Interviewer: The target is CLUMA_CG004644, isoform A, from Culicomorpha: MLGRCVAGQGSNDDVSDFPEIYTEWANYYLERAKSKRTVVDLSTDCRDGLLLAEVIEAVTTFKVPDLTKKPKTQQQMYDNVESCLAVLRQNQVGGLETITAKDICSGRLKAVLSLFFSLSRYKQASKQKTPSKSPQPTTFIHHPQIHQQPVQHLNTSQSDMTKER

The starting design is an 88-residue minibinder: MSRREILSAMPPMTDEELERMSRAGRLDEAFEAFFELAKERESFSDLAAGFFYFRAQRLISAAERAYGGDPRTRRRIARLRRIIEELQ

Folding the sequences together gives this model.
């Protein structure tokens, strides 16, 4: 688990980073979405397509259609994963060209890591655009840009607790 | 500091290692590592913020189990909680 080989070749950020990083990232989003599921083993838990769909929906707001909610057969799991991949491709998530539903349903870790790498890159790019909260001309009740402020100076400097740093 | 350097600086967060650090009285070192990393939190990528949050919760849980009655530990827990709430 601790393979601290992030100092390897310059491609360690691509797909071979530690599974626990993506597991913890996915669980962060699942918790925020109030999901009943938690990722324990990333490659195994993605086999049924439902966990993957929940992660996609929590990270991106894309809705994955046509899911079998209690898959009992490999074909049902395969169809769920195909729906996940299709939604991502339809929404221009790059890097999915070599990822197959078969590999995901087989629990192939490298395929699962590649999928999560692509998903996390997509999310990062969407957050780095200067303000994705650009005005929406049709709904004037959504002006969130006036509420976002850097909160750098408020690091709980209250003296009720001793701040050593 | 790059994202890679930040990830390399974080202590291992397995439950076993956190328990080992707790029994050795070294959870202070884990908190200090998290506080040092948190100085860079405005530059966290989404991936870094997500796993920072999740790992911080594991440290908080271990500290509550081992030292929940200790005032110094409670202050560190409260500080780290405030930091990770801001990441949401």
């Amino acid at each position: 688990m601790l393979g601290r080989c992030v100092a390897g070749q310059g491609s360690n950020d691509d797909v071979s980073d530690f599974p626990e990083i993506y597991t913890e990232w996915a669980n962060y989003y699942l918790e925020r979405a109030k999901s009943k599921r938690t990722v324990v083993d990333l490659s195994t838990d993605c086999r049924d397509g439902l966990l993957l769909a929940e992660v996609i929906e929590a990270v991106t707001t894309f809705k994955v259609p046509d899911l079998t909610k209690k898959p009992k057969t490999q074909q049902q799991m395969y169809d769920n994963v195909e729906s996940c991949l299709a939604v991502l491709r339809q929404n221009q998530v790059g890097g999915l060209e070599t990822i197959t539903a078969k590999d995901i349903c087989s629990g192939r870790l490298k395929a699962v890591l590649s999928l999560f790498f692509s998903l996390s890159r997509y999310k990062q790019a969407s957050k780095q655009k200067t303000p994705s909260k650009s005005p929406q001309p049709t709904t004037f009740i959504h002006h969130p840009q006036i509420h976002q402020q850097p909160v750098q100076h408020l690091n709980t400097s209250q003296s009720d607790m001793t701040k050593e740093r | 500091m790059s994202r890679r350097e930040i990830l390399s600086a974080m202590p291992p967060m397995t439950d076993e290692e956190l328990e080992r650090m707790s029994r050795a009285g070294r959870l202070d070192e884990a908190f200090e590592a998290f506080f040092e990393l948190a100085k860079e939190r405005e530059s966290f990528s989404d991936l870094a913020a997500g796993f920072f949050y999740f790992r911080a919760q594991r440290l908080i849980s271990a500290a509550e189990r081992a030292y929940g009655g200790d005032p110094r530990t409670r202050r560190r827990i409260a500080r780290l909680r405030r930091i990770i709430e801001e990441l949401q």

Where do they meet?

Designer: Mainly along binder helix 4, which lies against the target's helical stretch from I21 to Y29 and reaches its K123, Q124 and K127. All structures and binding outcomes here are computed predictions, not laboratory measurements.

Interviewer: Each round changes the parent sequence, the best design so far. What does F54Y do to complex formation?

Designer: Complex formation is predicted to be favoured, and F54Y is kept. Both rings, on helix 4, pack against target E24 and N27, though the pose shifts. The added hydroxyl may suit these polar neighbours.

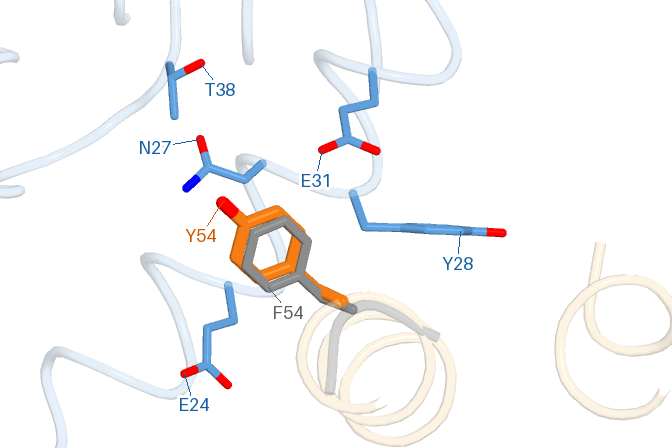
F54Y, with the old side chain gray, the new one orange, and target E24, N27, Y28 and E31 blue. Here and below, any dashes link polar atoms that lie close in one sampled model; the discussion ignores those that don't recur across predictions.

Interviewer: True or false: D46E would boost affinity.

Designer: False; predicted affinity drops sharply, so D46 stays. On helix 4, either acid hydrogen-bonds to target W25 and Y29, makes a backbone hydrogen bond with Q124 and forms a salt bridge with K127. Glutamate moves some packing from K127 to W25 and Q124. Its extra length may preserve those bonds only at the cost of a poorer pose.

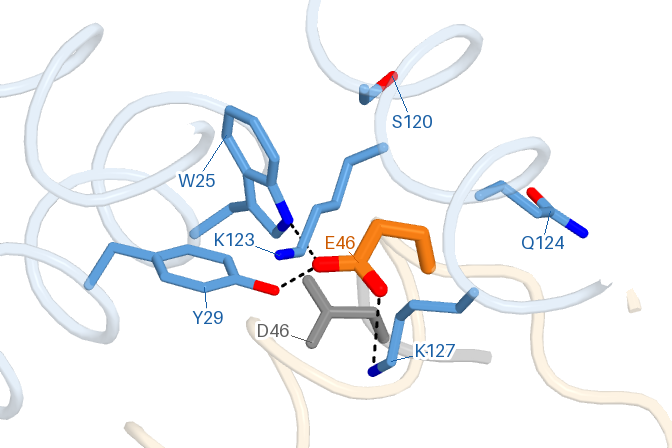
D46E among target W25, Y29, K123, Q124 and K127.

Interviewer: How does Y53I compare with the parent sequence?

Designer: It probably outperforms it, and is carried forward. This helix 4 position rests on target Y28 before and after. The smaller, branched side chain may let the helix settle better, consistent with a shift in pose.

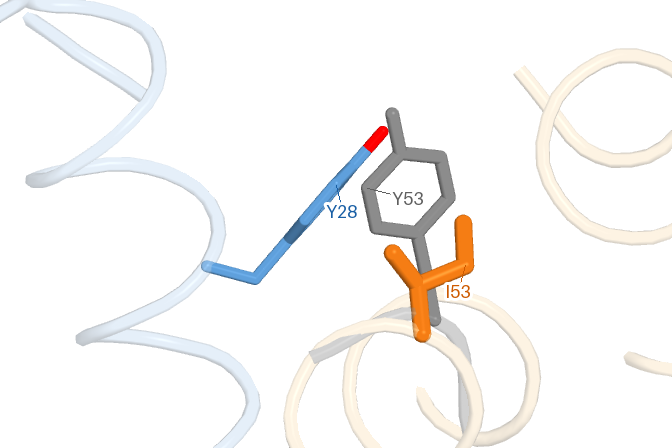
Y53I beside target Y28, with the old binder laid onto the new pose.

Interviewer: What happens to affinity with L47Y?

Designer: Predicted affinity falls steeply, so L47 stays. From helix 4, leucine nestles against target I21, Y22, W25 and S120. The tyrosine variant cannot be placed reliably, perhaps because its ring is too bulky for that pocket.

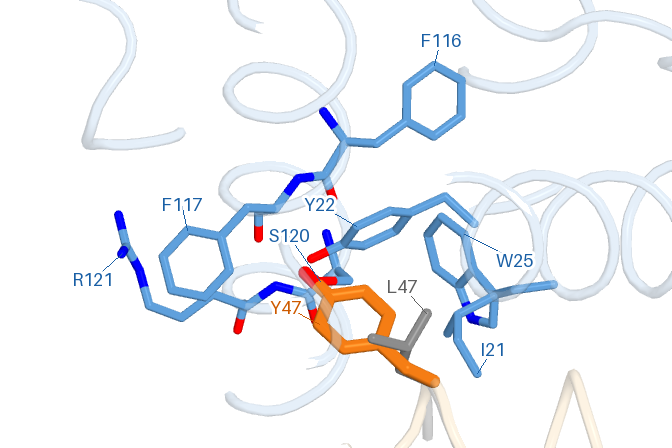
L47Y laid onto the earlier pose, near target I21, Y22, W25 and S120.

Interviewer: Predict the effect of R41T on complex formation.

Designer: It is expected to be unaffected, and the parent sequence stands. Arginine on helix 3 only grazes target Q158, and threonine finds no lasting partner. Meanwhile binder R4 trades a salt bridge with target D13 for packing against N12.

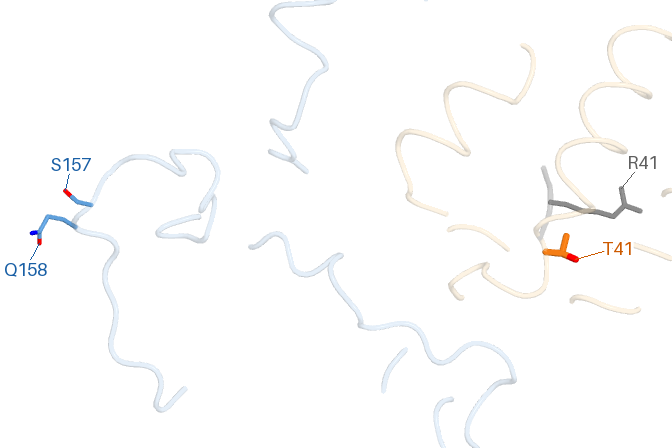
R41T near target S157 and Q158.

Interviewer: True or false: F51V would raise affinity.

Designer: True, predicted affinity goes up, and V51 is kept. On helix 4, phenylalanine contacts target I21 and E24, whereas valine contacts I21 and W25. A compact hydrophobic group plausibly suits that nonpolar pair, even though binder L47 loses touch with target S120 as the pose adjusts.

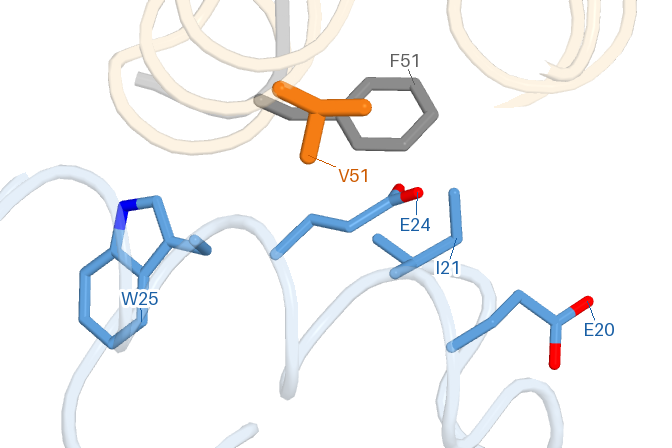
F51V beside target I21, E24 and W25.

Interviewer: Evaluate L47V against the parent sequence.

Designer: It probably matches it, so leucine remains. Valine keeps the contact with target W25 but gives up I21 and Y22. Taken with the tyrosine result, this suggests the pocket tolerates a smaller occupant better than a larger one.

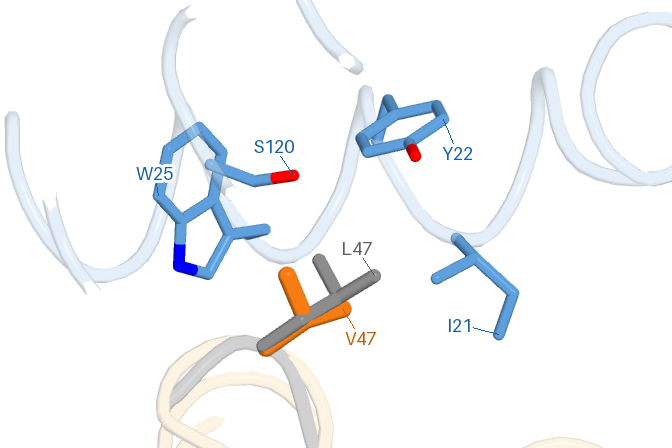
L47V near target I21, Y22 and W25, with the old binder laid onto the new pose.

Interviewer: What happens to affinity when R3E is introduced?

Designer: Modelled affinity rises, and E3 joins the parent sequence. This helix 1 position swaps a salt bridge with target D14, in a loop, for one with R121, in a helix. The reversed charge may thus gain a steadier partner.

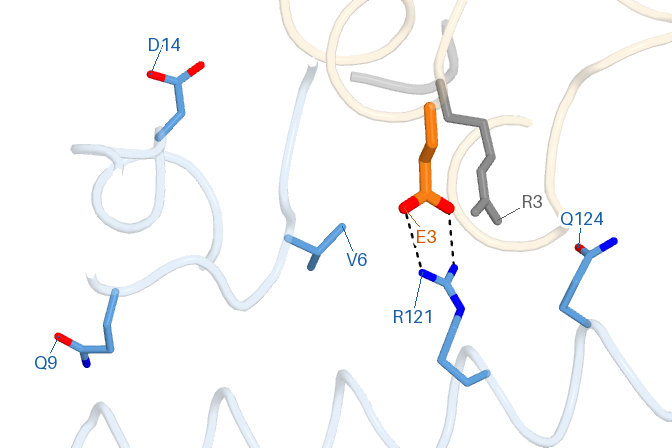
R3E with target D14, R121 and Q124.

Interviewer: What is the prediction for complex formation with R4Y?

Designer: It is predicted to be unaffected, so R4 stays. Arginine on helix 1 leans on target D13. Tyrosine adds packing with D14 and V15 and a hydrogen bond to the D14 backbone, without evident benefit.

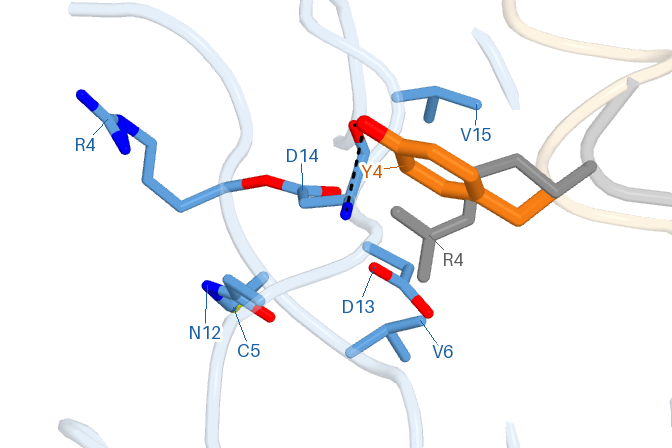
R4Y beside target D13, D14 and V15.

Interviewer: True or false: R4H would boost affinity.

Designer: False; computed affinity stays level, and the change is dropped. Histidine loses target D13 and only brushes D14 and F18, suggesting that the D13 contact contributes little.

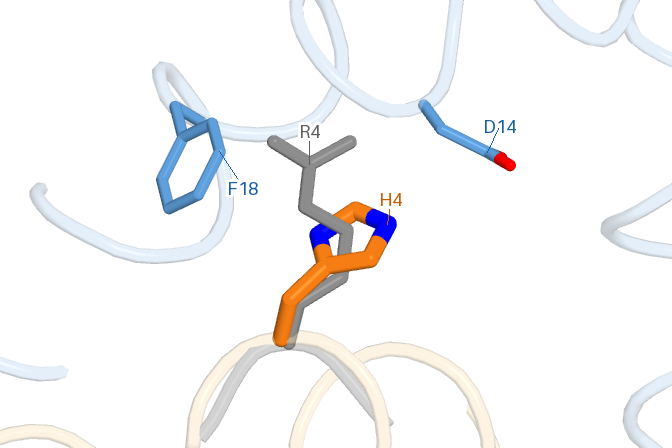
R4H near target D14 and F18, with the old binder laid onto the new pose.

Interviewer: How does E5Q measure up?

Designer: It probably matches the parent sequence, which is retained. Neither side chain at this helix 1 position holds a contact with the target, so removing the charge has no obvious interaction to disturb.

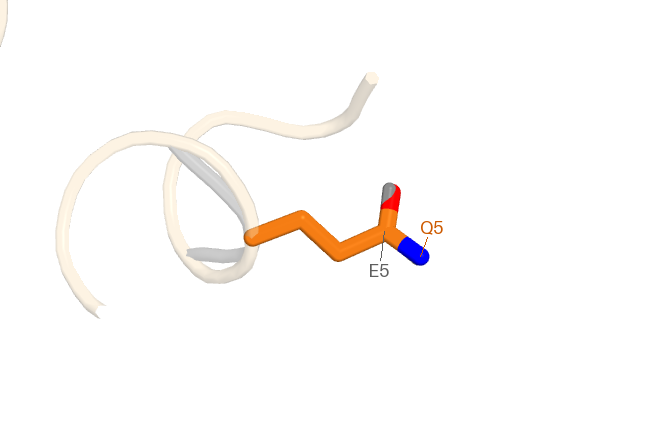
E5Q, with the old binder laid onto the new pose and no target residue close enough to draw.

Interviewer: What does E5L do to affinity?

Designer: Predicted affinity holds steady, and E5 stays. Leucine also finds no consistent partner, so its hydrophobic surface apparently adds nothing to the interface.

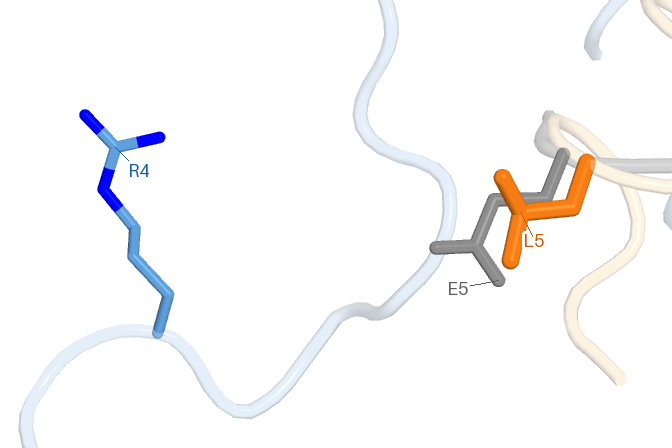
E5L with the target's R4.

Interviewer: Predict how R4L affects complex formation.

Designer: No real difference is expected, and it is not adopted. Leucine packs against target F18 in place of arginine's contact with D13. That is a reasonable hydrophobic pairing, but seemingly an even trade.

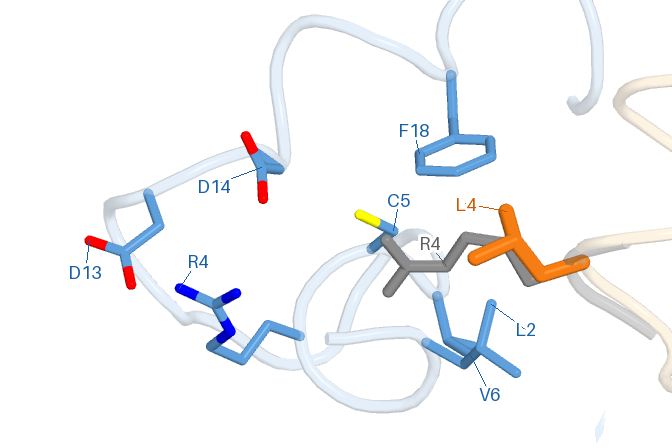
R4L near target D13, D14 and F18.

Interviewer: True or false: G69D would increase affinity.

Designer: False; modelled affinity stays level, so glycine remains. This position lies in a binder loop, and neither residue engages the target in any sustained way.

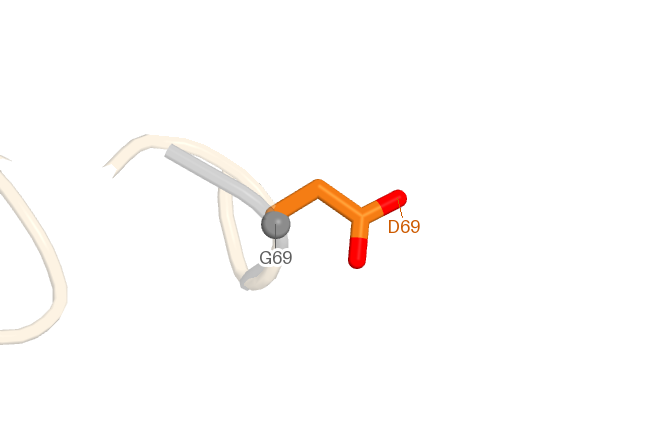
G69D, with the old binder laid onto the new pose and no target residue within drawing range.

Interviewer: Evaluate R55T against the parent sequence.

Designer: It probably underperforms, so R55 stays. Threonine on helix 4 still touches target E24 but cannot form arginine's salt bridge, the likely cause. In the shifted pose, binder S8 and M10 gain backbone hydrogen bonds with the target's R4, and binder P11 meets target L2, apparently without compensating.

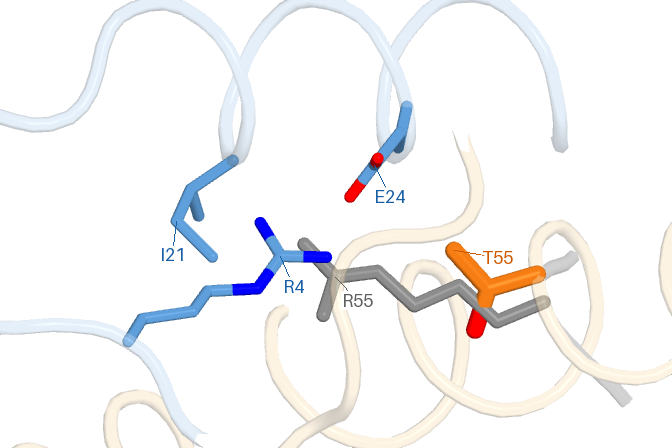
R55T with target R4, I21 and E24.

Interviewer: What happens to affinity with R4W in the binder?

Designer: Predicted affinity holds steady, and arginine stays. Tryptophan leaves target D13 and spreads over C5, G8, Q9, V15 and F18. Each replacement here finds different partners with similar results, perhaps because this part of the target is flexible.

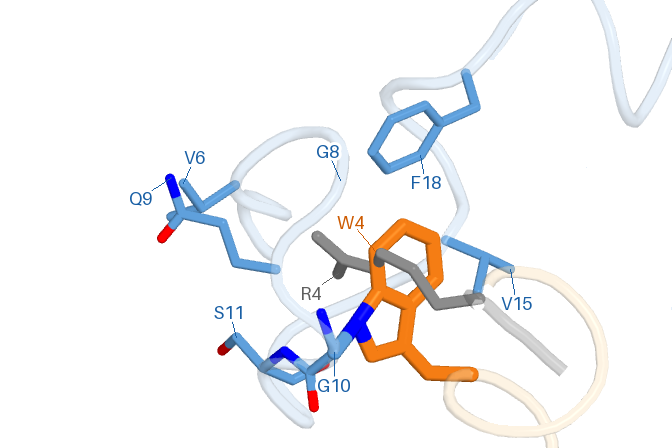
R4W among target G8, Q9, V15 and F18.

Interviewer: Which design comes out best overall?

Designer: The one carrying F54Y, Y53I, F51V and R3E, which has a confidently modelled interface and is predicted to bind far better than the start: MSEREILSAMPPMTDEELERMSRAGRLDEAFEAFFELAKERESFSDLAAGVFIYRAQRLISAAERAYGGDPRTRRRIARLRRIIEELQ

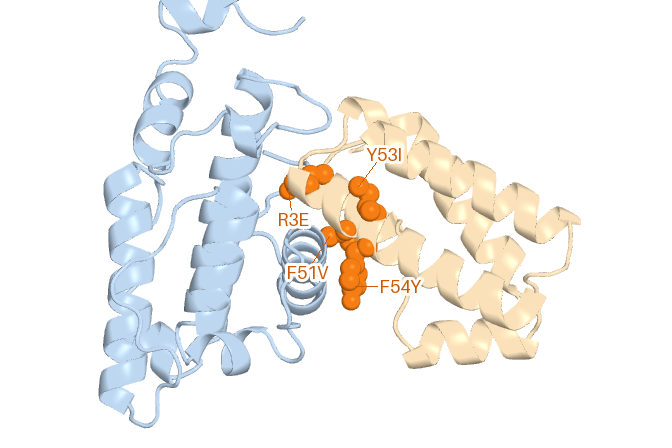
The final complex, with the target pale blue, the binder pale orange and side chains that differ from the start as orange spheres.

Interviewer: So what does this target want from a binder?

Designer: The predictions favour an interface carried by helix 4. It calls for a short acid at binder position 46, bonding to target W25, Y29 and K127, and arginine at 55 to pair with target E24. Modest aliphatic side chains suit the hydrophobic patch: leucine or valine at 47 against target W25, valine at 51 against I21 and W25, and isoleucine at 53 against Y28. Tyrosine is preferred at 54, where it finally contacts target E24, N27, Y28 and E31. On helix 1, glutamate at 3 is favoured opposite target R121.

The predictions argue against lengthening binder D46, putting a bulky ring such as tyrosine at 47, or giving up the salt bridge at 55. They are largely indifferent to the changes tried at 4, 5, 41 and 69, even those that add contacts.